# Reading an Antibody's Interface with an SMI1/KNR4 Family Protein

A phenylalanine on a surface loop, flanked by a proline and a glycine, is the most distinctive feature of this site. Around it lie a strand edge, a helix and several glutamates. The target is an SMI1/KNR4 family protein from Eubacteriales, and the binder is an antibody Fv.

Target sequence: MKWLCCNTITKEIIEKVETDLSIIFPEDFIRIIEKCDRGYPIPNKIEIDGQEEILNNLVSFLEDEESYILRIMRETEFFPSSKLIPVAEDPFGNYYCYLLKDKAFKIVFWNHEDITKLKFVCNSFEELLSMLHE

Starting design, heavy chain then light chain: VH: EVQLVESGGGLVQPGGSLRLSCAASGYTFTFYPLHWVRQAPGKGLEWIGGIAPGYSLTIFSPKFKGRFTISADTSKNTAYLQMNSLRAEDTAVYYCARAGSFGKFDYWGQGTLVTVSS VL: DIQMTQSPSSLSASVGDRVTITCRASSSIRSYSVHWYQQKPGKAPKLLIYSTSTLQSGVPSRFSGSRSGTDFTLTISSLQPEDFATYYCQQFRSGWTFGQGTKVEIK

The two are predicted to dock like this:
């Protein structure tokens, strides 16, 4: 897997976001985001429920990025009954999100045009990346 | 600087077909979706559809699905709008626009005029 | 799809006036973003405000956006001669649809 346009960020930057969100991110996510904040993966096609989707780029933990995680959460009115934390975006305004369920973070796909239907994707960030293909 | 340049507009008869091009420069073409928006003379803006370049992933307004198709050639940094079964009401300036975060259209081309007339 | 109804269709105002343009969504669904564009005659649209209230880089601070329920508002706090244009709102929560436009003319 190749990454383009990554930011390298510090654990202190990640810890600030964790404090602001009152969560602790899984270690597999932290290891990638430290080195590839806002990174664009190649390959980046993914199949969700038999439909082809794109994982365009990871969110950013840096305030000056358009894909800044807290900006996304502030500007996007996610489904009110779910605690969704975006980790990556597609090209069309949709997000791959952590959903905390049974004290574990699962990954779901949130479609901004159908906010009532969260699609289960996988159980971890590492698994999400393993699903990317040519 | 980001630039989008439409071309391929012109006069076409009803029932005809036309392919428009949008040449992009000044950014990484595959990182941003590209959309087509049209404007009939004296009228407002109307969204047609969009594409994630380098992929077969497109989205369309239901009004245009089936008659229009969108494609891209990443080796030329160019998106295309193929319009079929054209009608007089398809007479418009056709813009391409780059989409950024949150679905905003942050850069636009200057447009190309399509006139559908006998 | 959510329909966006702009009002007024046109208005005339003097330099220095406060101008308000409203976009109303057809649905009581509260969770969506609206963008605002300016278009001068013979030119392509230009993004002014995205996500309801965030000013695009390089846009003068006299432009602002706000929301109350299903009503979205673009405000020009002190109208300038260069603000003579047509303004469009755009939603993308259900399709990418534009309002009908509001033409601002200077008296």
């Amino acid at each position: 897997m190749k990454w383009l346009c990554c930011n390298t960020i510090t654990k202190e930057i990640i810890e600030k976001v964790e404090t602001d969100l009152s969560i602790i991110f899984p270690e597999d996510f932290i290891r990638i985001i430290e080195k590839c904040d806002r990174g664009y993966p190649i390959p980046n096609k993914i199949e969700i429920d038999g439909q082809e989707e794109i994982l365009n780029n990871l969110v950013s933990f840096l305030e000056d990025e358009e894909s800044y995680i807290l900006r996304i959460m502030r500007e996007t009115e996610f489904f009110p009954s779910s605690k969704l934390i975006p980790v990556a975006e597609d090209p069309f305004g949709n997000y791959y999100c952590y959903l905390l369920k049974d004290k574990a973070f699962k990954i779901v796909f949130w479609n901004h045009e159908d906010i009532t239907k969260l699609k289960f994707v996988c159980n971890s960030f590492e698994e999400l990346l393993s699903m990317l293909h040519e | 600087e980001v630039q989008l340049v439409e071309s391929g507009g012109g006069l076409v008869q009803p029932g005809g077909s036309l392919r428009l091009s949008c040449a992009a420069s000044g950014y990484t073409f595959t990182f941003y979706p590209l959309h087509w928006v049209r404007q009939a003379p004296g009228k407002g803006l109307e969204w047609i559809g969009g594409i994630a370049p380098g992929y077969s992933l497109t989205i369309f307004s239901p009004k245009f699905k089936g008659r229009f198709t969108i494609s891209a050639d990443t080796s030329k940094n160019t998106a295309y709008l193929q319009m079929n079964s054209l009608r007089a009401e398809d007479t418009a300036v056709y813009y391409c626009a780059r989409a950024g975060s949150f679905g905003k259209f942050d850069y636009w081309g200057q447009g190309t005029l399509v006139t559908v007339s006998s | 799809d959510i329909q966006m109804t702009q009002s007024p269709s046109s208005l005339s105002a003097s330099v220095g006036d406060r101008v308000t343009i409203t976009c109303r969504a057809s649905s009581s669904i509260r969770s969506y973003s609206v963008h605002w564009y300016q278009q001068k005659p013979g030119k392509a649209p230009k993004l002014l405000i995205y996500s309801t209230s965030t000013l695009q880089s390089g846009v003068p601070s006299r432009f602002s956006g706000s929301r109350s329920g299903t009503d979205f508002t673009l405000t020009i706090s002190s109208l300038q001669p260069e603000d003579f244009a047509t303004y469009y709102c755009q939603q993308f929560r259900s399709g990418w649809t534009f309002g009908q436009g509001t033409k601002v003319e200077i008296k």

Numbering runs sequentially along each chain, so it may differ from standard antibody schemes. Nothing here was tested at the bench: the structures and the effects on binding are all computed by models.

The loop phenylalanine is the target's Phe92. In the starting design, heavy-chain Pro33, His35, Ala52, Leu57 and Ile59 pack against it, joined by light-chain Trp96. Heavy-chain Phe31 reaches the strand edge, heavy-chain Phe102 lies on the helix, and heavy-chain Lys104 forms a salt bridge with the target's Glu66. Each question below compares a design with the parent, meaning the best design so far.

## The Phe92 loop and the strand edge

Would a design with heavy-chain threonine 30 to isoleucine, heavy-chain leucine 57 to phenylalanine and light-chain arginine 93 to serine outcompete the parent? Thr30 only grazes the target's Asn56. Leu57 packs on Ile54 and Phe92. Arg93 lies near Glu77, His112 and Glu113 without firm contact.

Yes, plausibly it would: the design is predicted to bind better, and it becomes the parent. Phe57 still packs on the target's Phe92, and light-chain Tyr32 now packs on Glu75, though light-chain Gly95 loses a backbone hydrogen bond to Glu113. An aromatic side chain suits a greasy, aromatic patch, but with three replacements made together, none can be given the credit.

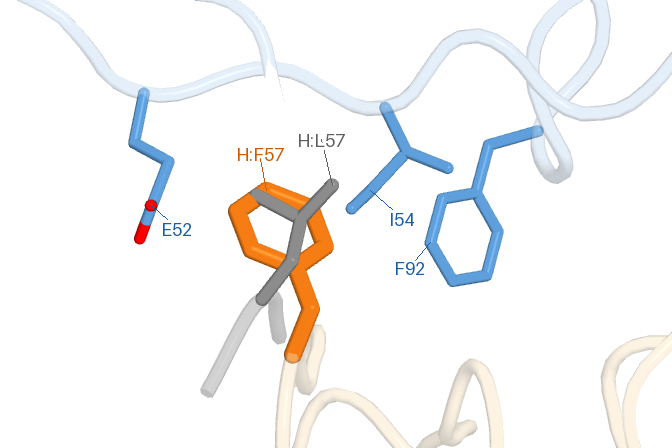
Close-up of heavy-chain leucine 57 to phenylalanine, with the old side chain in gray, the new one in orange, and the target's Glu52, Ile54 and Phe92 in blue. The close-ups each come from a single predicted structure, whose polar contacts are dashed; the description keeps to bonds found in a majority of the models.

If we make heavy-chain phenylalanine 31 to serine, do we lose affinity? Phe31 packs on the target's Leu4, Cys5 and Tyr40, and its backbone hydrogen-bonds to Asn56.

Yes, predicted affinity falls, and by a wide margin; the parent stands. Ser31 keeps only its packing on Tyr40. The likely reason is that a small polar side chain cannot replace the broad hydrophobic surface of phenylalanine.

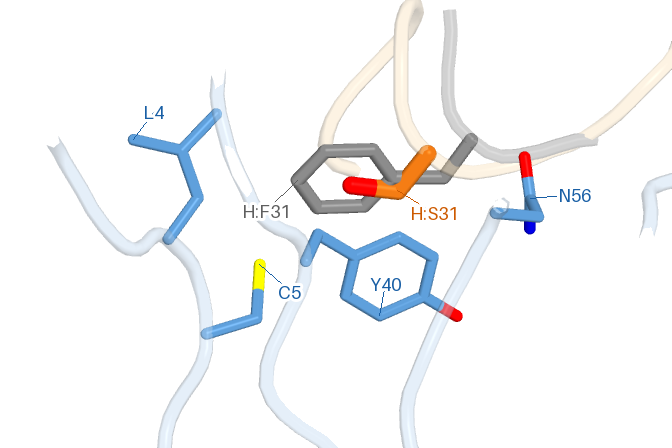
Close-up of heavy-chain phenylalanine 31 to serine, with the target's Leu4, Cys5, Tyr40 and Asn56.

Estimate whether heavy-chain isoleucine 59 to leucine, light-chain tyrosine 50 to isoleucine and light-chain glycine 95 to serine, made together, improve, impair or maintain binding. Ile59 packs on the target's Phe92, Tyr50 packs on Glu75, and Gly95 has only slight contact with Glu113.

They likely impair it, with a large predicted loss, so the parent is kept. Leu59 still packs on Phe92, and Ser95 gains a backbone hydrogen bond to Glu113, while Ile50 has no steady contact with the target. The lost tyrosine packing is a plausible contributor, but the three replacements cannot be separated.

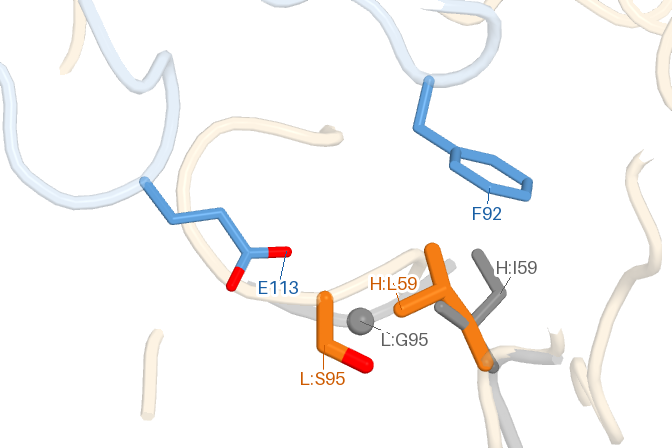
Close-up of heavy-chain isoleucine 59 to leucine and light-chain glycine 95 to serine, with the target's Phe92 and Glu113.

## The light-chain rim

I'm deciding whether to order the design with light-chain arginine 30 to serine. Does it bind better or worse than the parent? The Arg30 side chain hydrogen-bonds to the backbone of the target's Thr76 and packs on Ile115.

Better: binding is predicted to improve, and this design becomes the parent. Ser30 makes no steady contact of its own, although the light-chain Gly95 backbone now hydrogen-bonds to Glu113. The contacts do not readily explain the gain. Perhaps holding a long, flexible arginine in place costs more than its contacts return.

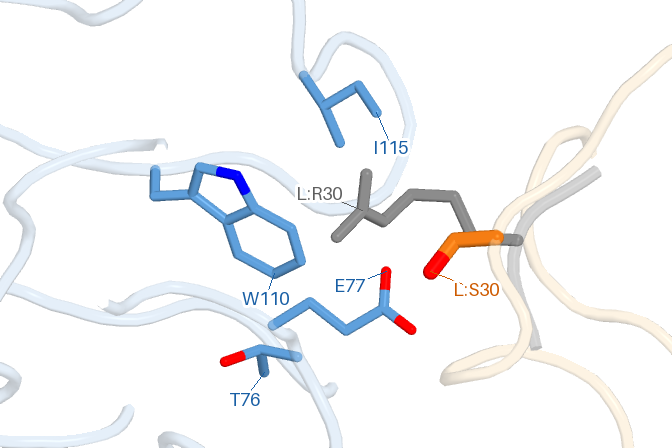
Close-up of light-chain arginine 30 to serine, with the target's Thr76, Glu77, Trp110 and Ile115.

Is the design with light-chain serine 94 to lysine better than the parent, worse, or the same? Ser94 touches the target's Glu113 only lightly.

The same, by prediction, so the parent is unchanged. Lys94 also touches Glu113 only lightly. Opposite charges could attract here, but no salt bridge appears in the model, which fits the flat result.

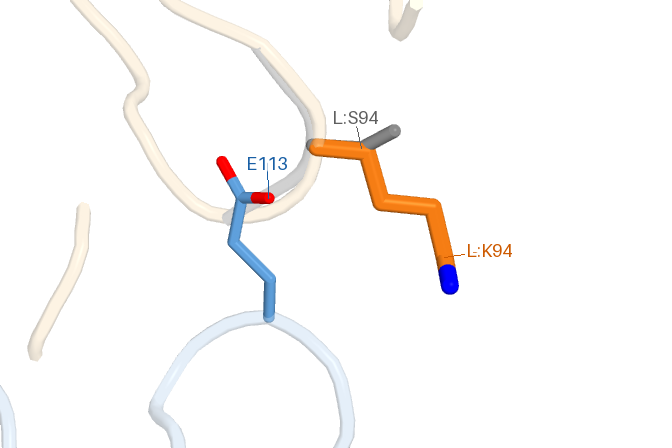
Close-up of light-chain serine 94 to lysine, with the target's Glu113.

## The helix and its neighbors

Would a design with heavy-chain phenylalanine 102 to valine outcompete the parent? Phe102 packs on the target's Glu66, Arg71, Ile72 and Glu75.

No, plausibly it would lose, and the predicted drop is large; the parent stays. Val102 packs only on Glu75. Contacts shift elsewhere too: heavy-chain Phe31 loses Leu4 and its backbone bond to Asn56. Valine is probably too small to cover the surface that phenylalanine covers.

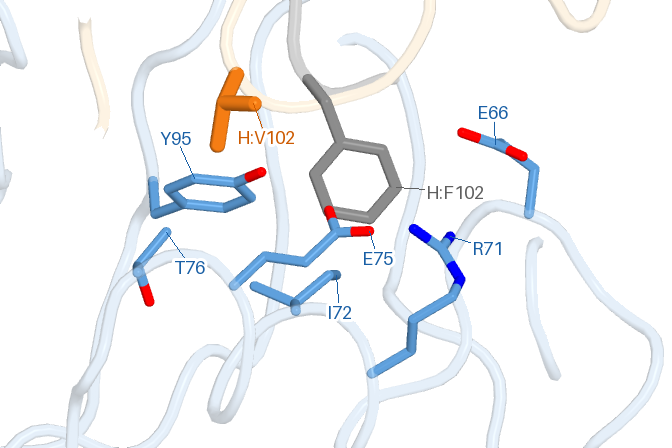
Close-up of heavy-chain phenylalanine 102 to valine, with the target's Glu66, Arg71, Ile72, Glu75, Thr76 and Tyr95.

If we combine heavy-chain proline 33 to valine, heavy-chain histidine 35 to tyrosine and light-chain phenylalanine 92 to threonine, do we lose affinity? Pro33 packs on the target's Pro91 and Phe92, and His35 packs on Phe92. Light-chain Phe92 packs on His112 and hydrogen-bonds to it through its backbone.

Yes, affinity is predicted to fall sharply, and the parent is retained. Val33 keeps its packing, but Tyr35 has no steady contact and Thr92 only brushes Glu113. The whole binding pose shifts, and heavy-chain Ala52 loses Pro91 and Phe92. The loss fits a disturbed hydrophobic center, though no single replacement can be blamed.

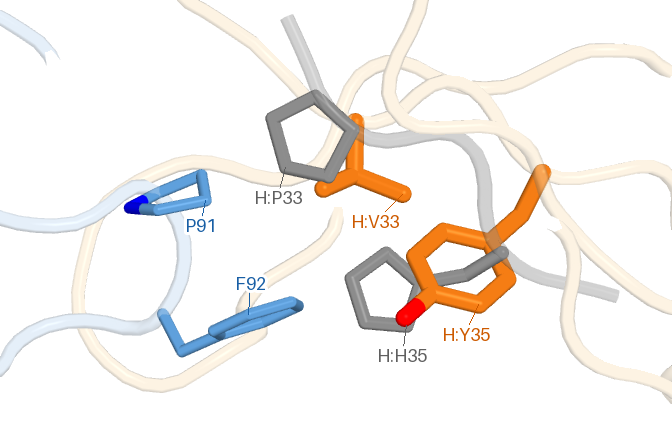
Close-up of heavy-chain proline 33 to valine and histidine 35 to tyrosine, with the target's Pro91 and Phe92.

Estimate whether light-chain serine 94 to tyrosine improves, impairs or maintains binding. As before, Ser94 only skims the target's Glu113.

It likely impairs binding, with a large predicted loss; the parent remains. Tyr94 actually gains packing, on Glu113 and Ile115, so the contacts do not explain the result. One possibility is that the bulky ring fits poorly at this rim.

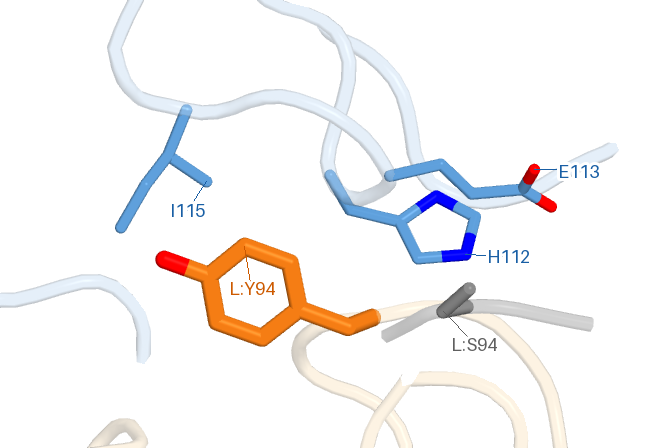
Close-up of light-chain serine 94 to tyrosine, with the target's His112, Glu113 and Ile115.

I'm deciding whether to order the design with light-chain serine 51 to aspartate. Is it better or worse than the parent? Ser51 packs on the target's Glu75.

Worse: predicted binding drops a long way, and the parent holds. Asp51 still packs on Glu75, but now places one negative charge beside another. Light-chain Ser30 and Ser31 gain hydrogen bonds to the helix side, while heavy-chain Phe102 loses Arg71 and Ile72. Charge repulsion is the likeliest cause.

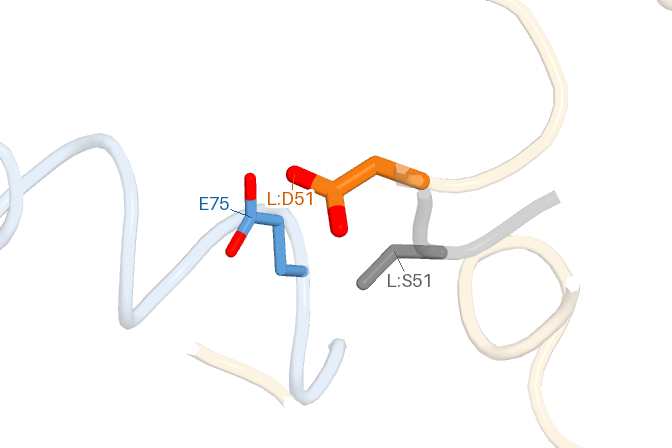
Close-up of light-chain serine 51 to aspartate, with the target's Glu75.

Is the design with light-chain tyrosine 32 to leucine better than the parent, worse, or the same? Tyr32 packs on the target's Glu75, Thr76, Tyr95, Trp110 and His112, and its side chain hydrogen-bonds to the backbone of Gly93.

Worse, and by a large predicted margin; the parent is not replaced. Leu32 packs only on Thr76 and Trp110. Leucine is hydrophobic but has neither an aromatic ring nor a hydroxyl, so it likely gives up both packing and the hydrogen bond.

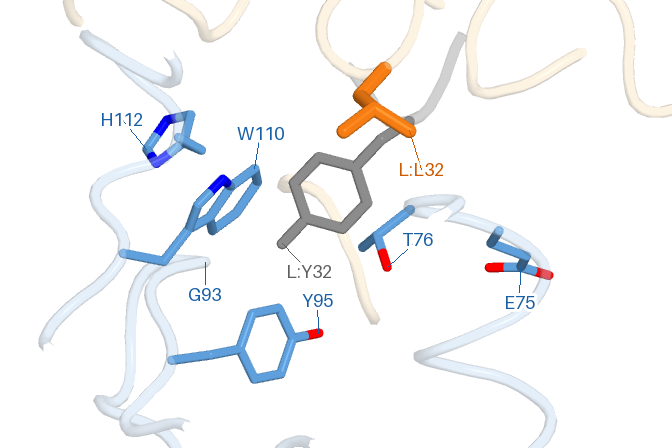
Close-up of light-chain tyrosine 32 to leucine, with the target's Glu75, Thr76, Gly93, Tyr95, Trp110 and His112.

## The Glu66 loop and the ground around Phe92

Would a design with heavy-chain glycine 100 to serine outcompete the parent? Gly100 sits close to the target's Glu66 with little real contact.

Plausibly not; the two are predicted to be evenly matched, and the parent stays. Ser100 hydrogen-bonds to Glu66, but the neighboring heavy-chain Ser101 loses its backbone hydrogen bond to the same residue. One polar contact seems to have been traded for another.

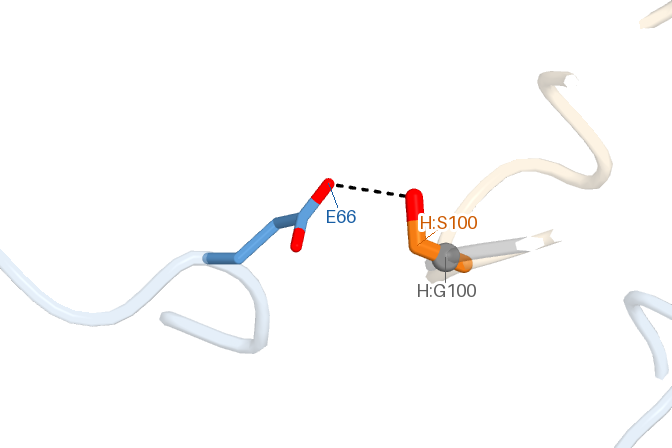
Close-up of heavy-chain glycine 100 to serine, with the target's Glu66.

If we make heavy-chain isoleucine 51 to asparagine, do we lose affinity? Ile51 has only marginal contact with the target's Phe92.

No, affinity is predicted to hold at about the same level, and the parent is kept. Asn51 is just as marginal. A polar residue is probably tolerated because this position contributes little direct contact.

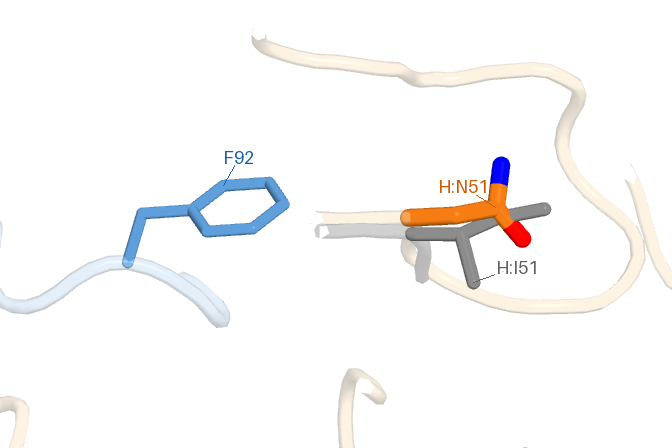
Close-up of heavy-chain isoleucine 51 to asparagine, with the target's Phe92.

Estimate whether heavy-chain proline 33 to alanine improves, impairs or maintains binding. Pro33 packs on the target's Pro91 and Phe92.

It likely improves binding, and this design becomes the parent. Ala33 keeps both contacts. The heavy-chain Tyr55 side chain gains a hydrogen bond to the backbone of Asn44, while heavy-chain Ser101 loses its backbone bond to Glu66 and light-chain Tyr32 loses its packing on His112. With gains and losses this mixed, the contacts do not settle the reason; a smaller side chain may simply fit better.

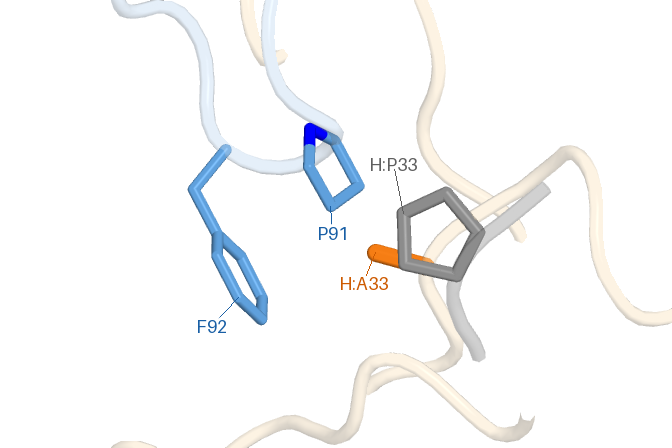
Close-up of heavy-chain proline 33 to alanine, with the target's Pro91 and Phe92.

I'm deciding whether to order the design with heavy-chain glycine 103 to arginine. Is it better or worse than the parent? Gly103 comes near the target's Gly93 but hardly touches it.

Worse: binding is predicted to drop heavily, and the parent stands. Yet Arg103 packs on Phe92, Gly93 and His112, and its side chain hydrogen-bonds to His112 and to the backbone of Gly93. Heavy-chain Phe102 loses Glu66, and Tyr55 loses its new bond to Asn44. The added contacts evidently do not pay for themselves, perhaps because so large a side chain crowds the site.

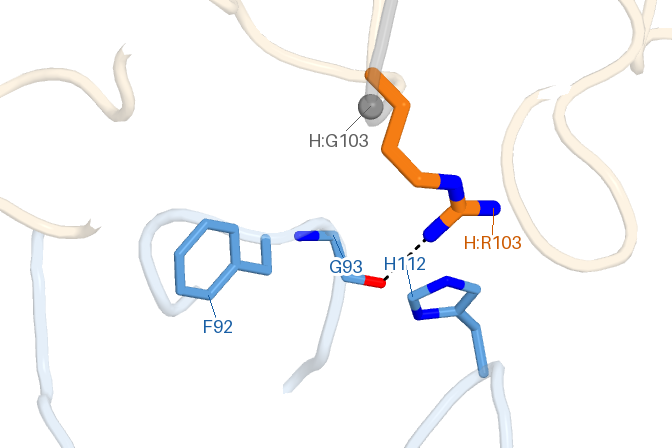
Close-up of heavy-chain glycine 103 to arginine, with the target's Phe92, Gly93 and His112.

Is the design with heavy-chain serine 101 to threonine better than the parent, worse, or the same? Ser101 packs on the target's Glu66 and hydrogen-bonds to Glu89.

The same, by prediction, and the parent is unchanged. Thr101 keeps both contacts and also packs on Glu89, while heavy-chain Phe102 loses its packing on Glu66. Threonine retains the hydroxyl, which probably explains why so little changes.

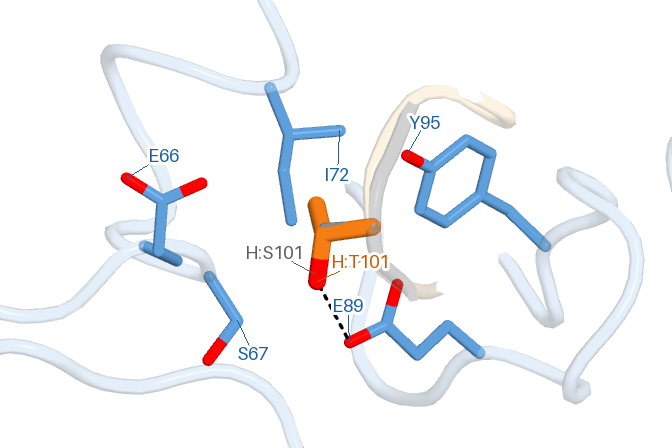
Close-up of heavy-chain serine 101 to threonine, with the target's Glu66, Ser67, Ile72, Glu89 and Tyr95.

Would a design with light-chain phenylalanine 92 to arginine outcompete the parent? Light-chain Phe92 packs on the target's His112 and hydrogen-bonds to it through its backbone.

No, plausibly it would lose, by a large predicted margin. Arg92 keeps the backbone hydrogen bond but not the packing, and light-chain Tyr32 loses its bond to the Gly93 backbone. The aromatic side chain therefore seems to matter beyond the backbone bond.

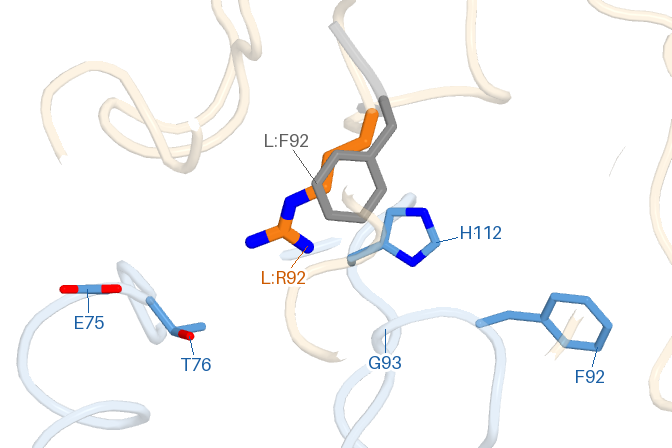
Close-up of light-chain phenylalanine 92 to arginine, with the target's Glu75, Thr76, Phe92, Gly93 and His112.

## The whole interface

The best design is therefore the parent that carries heavy-chain alanine 33. It differs from the start by heavy-chain Ile30, Ala33 and Phe57 and light-chain Ser30 and Ser93, and it is predicted to bind far better than the starting design.

Final design, heavy chain then light chain: VH: EVQLVESGGGLVQPGGSLRLSCAASGYTFIFYALHWVRQAPGKGLEWIGGIAPGYSFTIFSPKFKGRFTISADTSKNTAYLQMNSLRAEDTAVYYCARAGSFGKFDYWGQGTLVTVSS VL: DIQMTQSPSSLSASVGDRVTITCRASSSISSYSVHWYQQKPGKAPKLLIYSTSTLQSGVPSRFSGSRSGTDFTLTISSLQPEDFATYYCQQFSSGWTFGQGTKVEIK

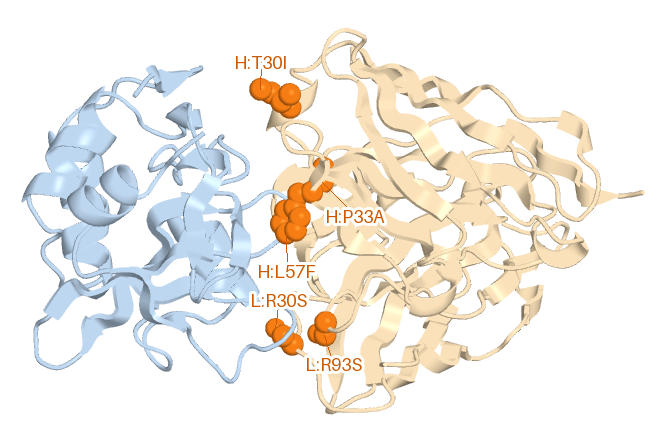
The whole final complex, with the target in pale blue, the binder in pale orange, and the side chains that differ from the start shown as orange spheres.

## What this target wants from a binder

The predictions favor aromatic side chains at a few anchor positions. Heavy-chain Phe31 covers the strand edge at Leu4, Cys5 and Tyr40, and serine there is costly. Heavy-chain Phe102 covers the helix around Arg71, Ile72 and Glu75, where valine falls short. Light-chain Tyr32 pairs wide packing with a hydrogen bond to Gly93, and leucine does not replace it. Light-chain Phe92 packs on His112; arginine does poorly there, as does threonine, though threonine was tried only alongside other replacements.

Around the target's Phe92, they favor compact hydrophobic packing. Alanine is preferred to proline at heavy-chain position 33. Phenylalanine at heavy-chain position 57 belongs to a favorable set, but its own share is unknown.

Elsewhere, restraint is favored. Serine outperforms arginine at light-chain position 30. Light-chain position 94 tolerates lysine but not tyrosine, and heavy-chain Gly103 is best not replaced with arginine, even though both bulky replacements add contacts. Heavy-chain positions 51, 100 and 101 accept the modest changes tried.

Finally, the target's glutamates call for care with charge. Aspartate at light-chain position 51, beside Glu75, is strongly disfavored. Heavy-chain Lys104, paired with Glu66, has the complementary charge and is a sensible residue to keep, though no replacement tests it.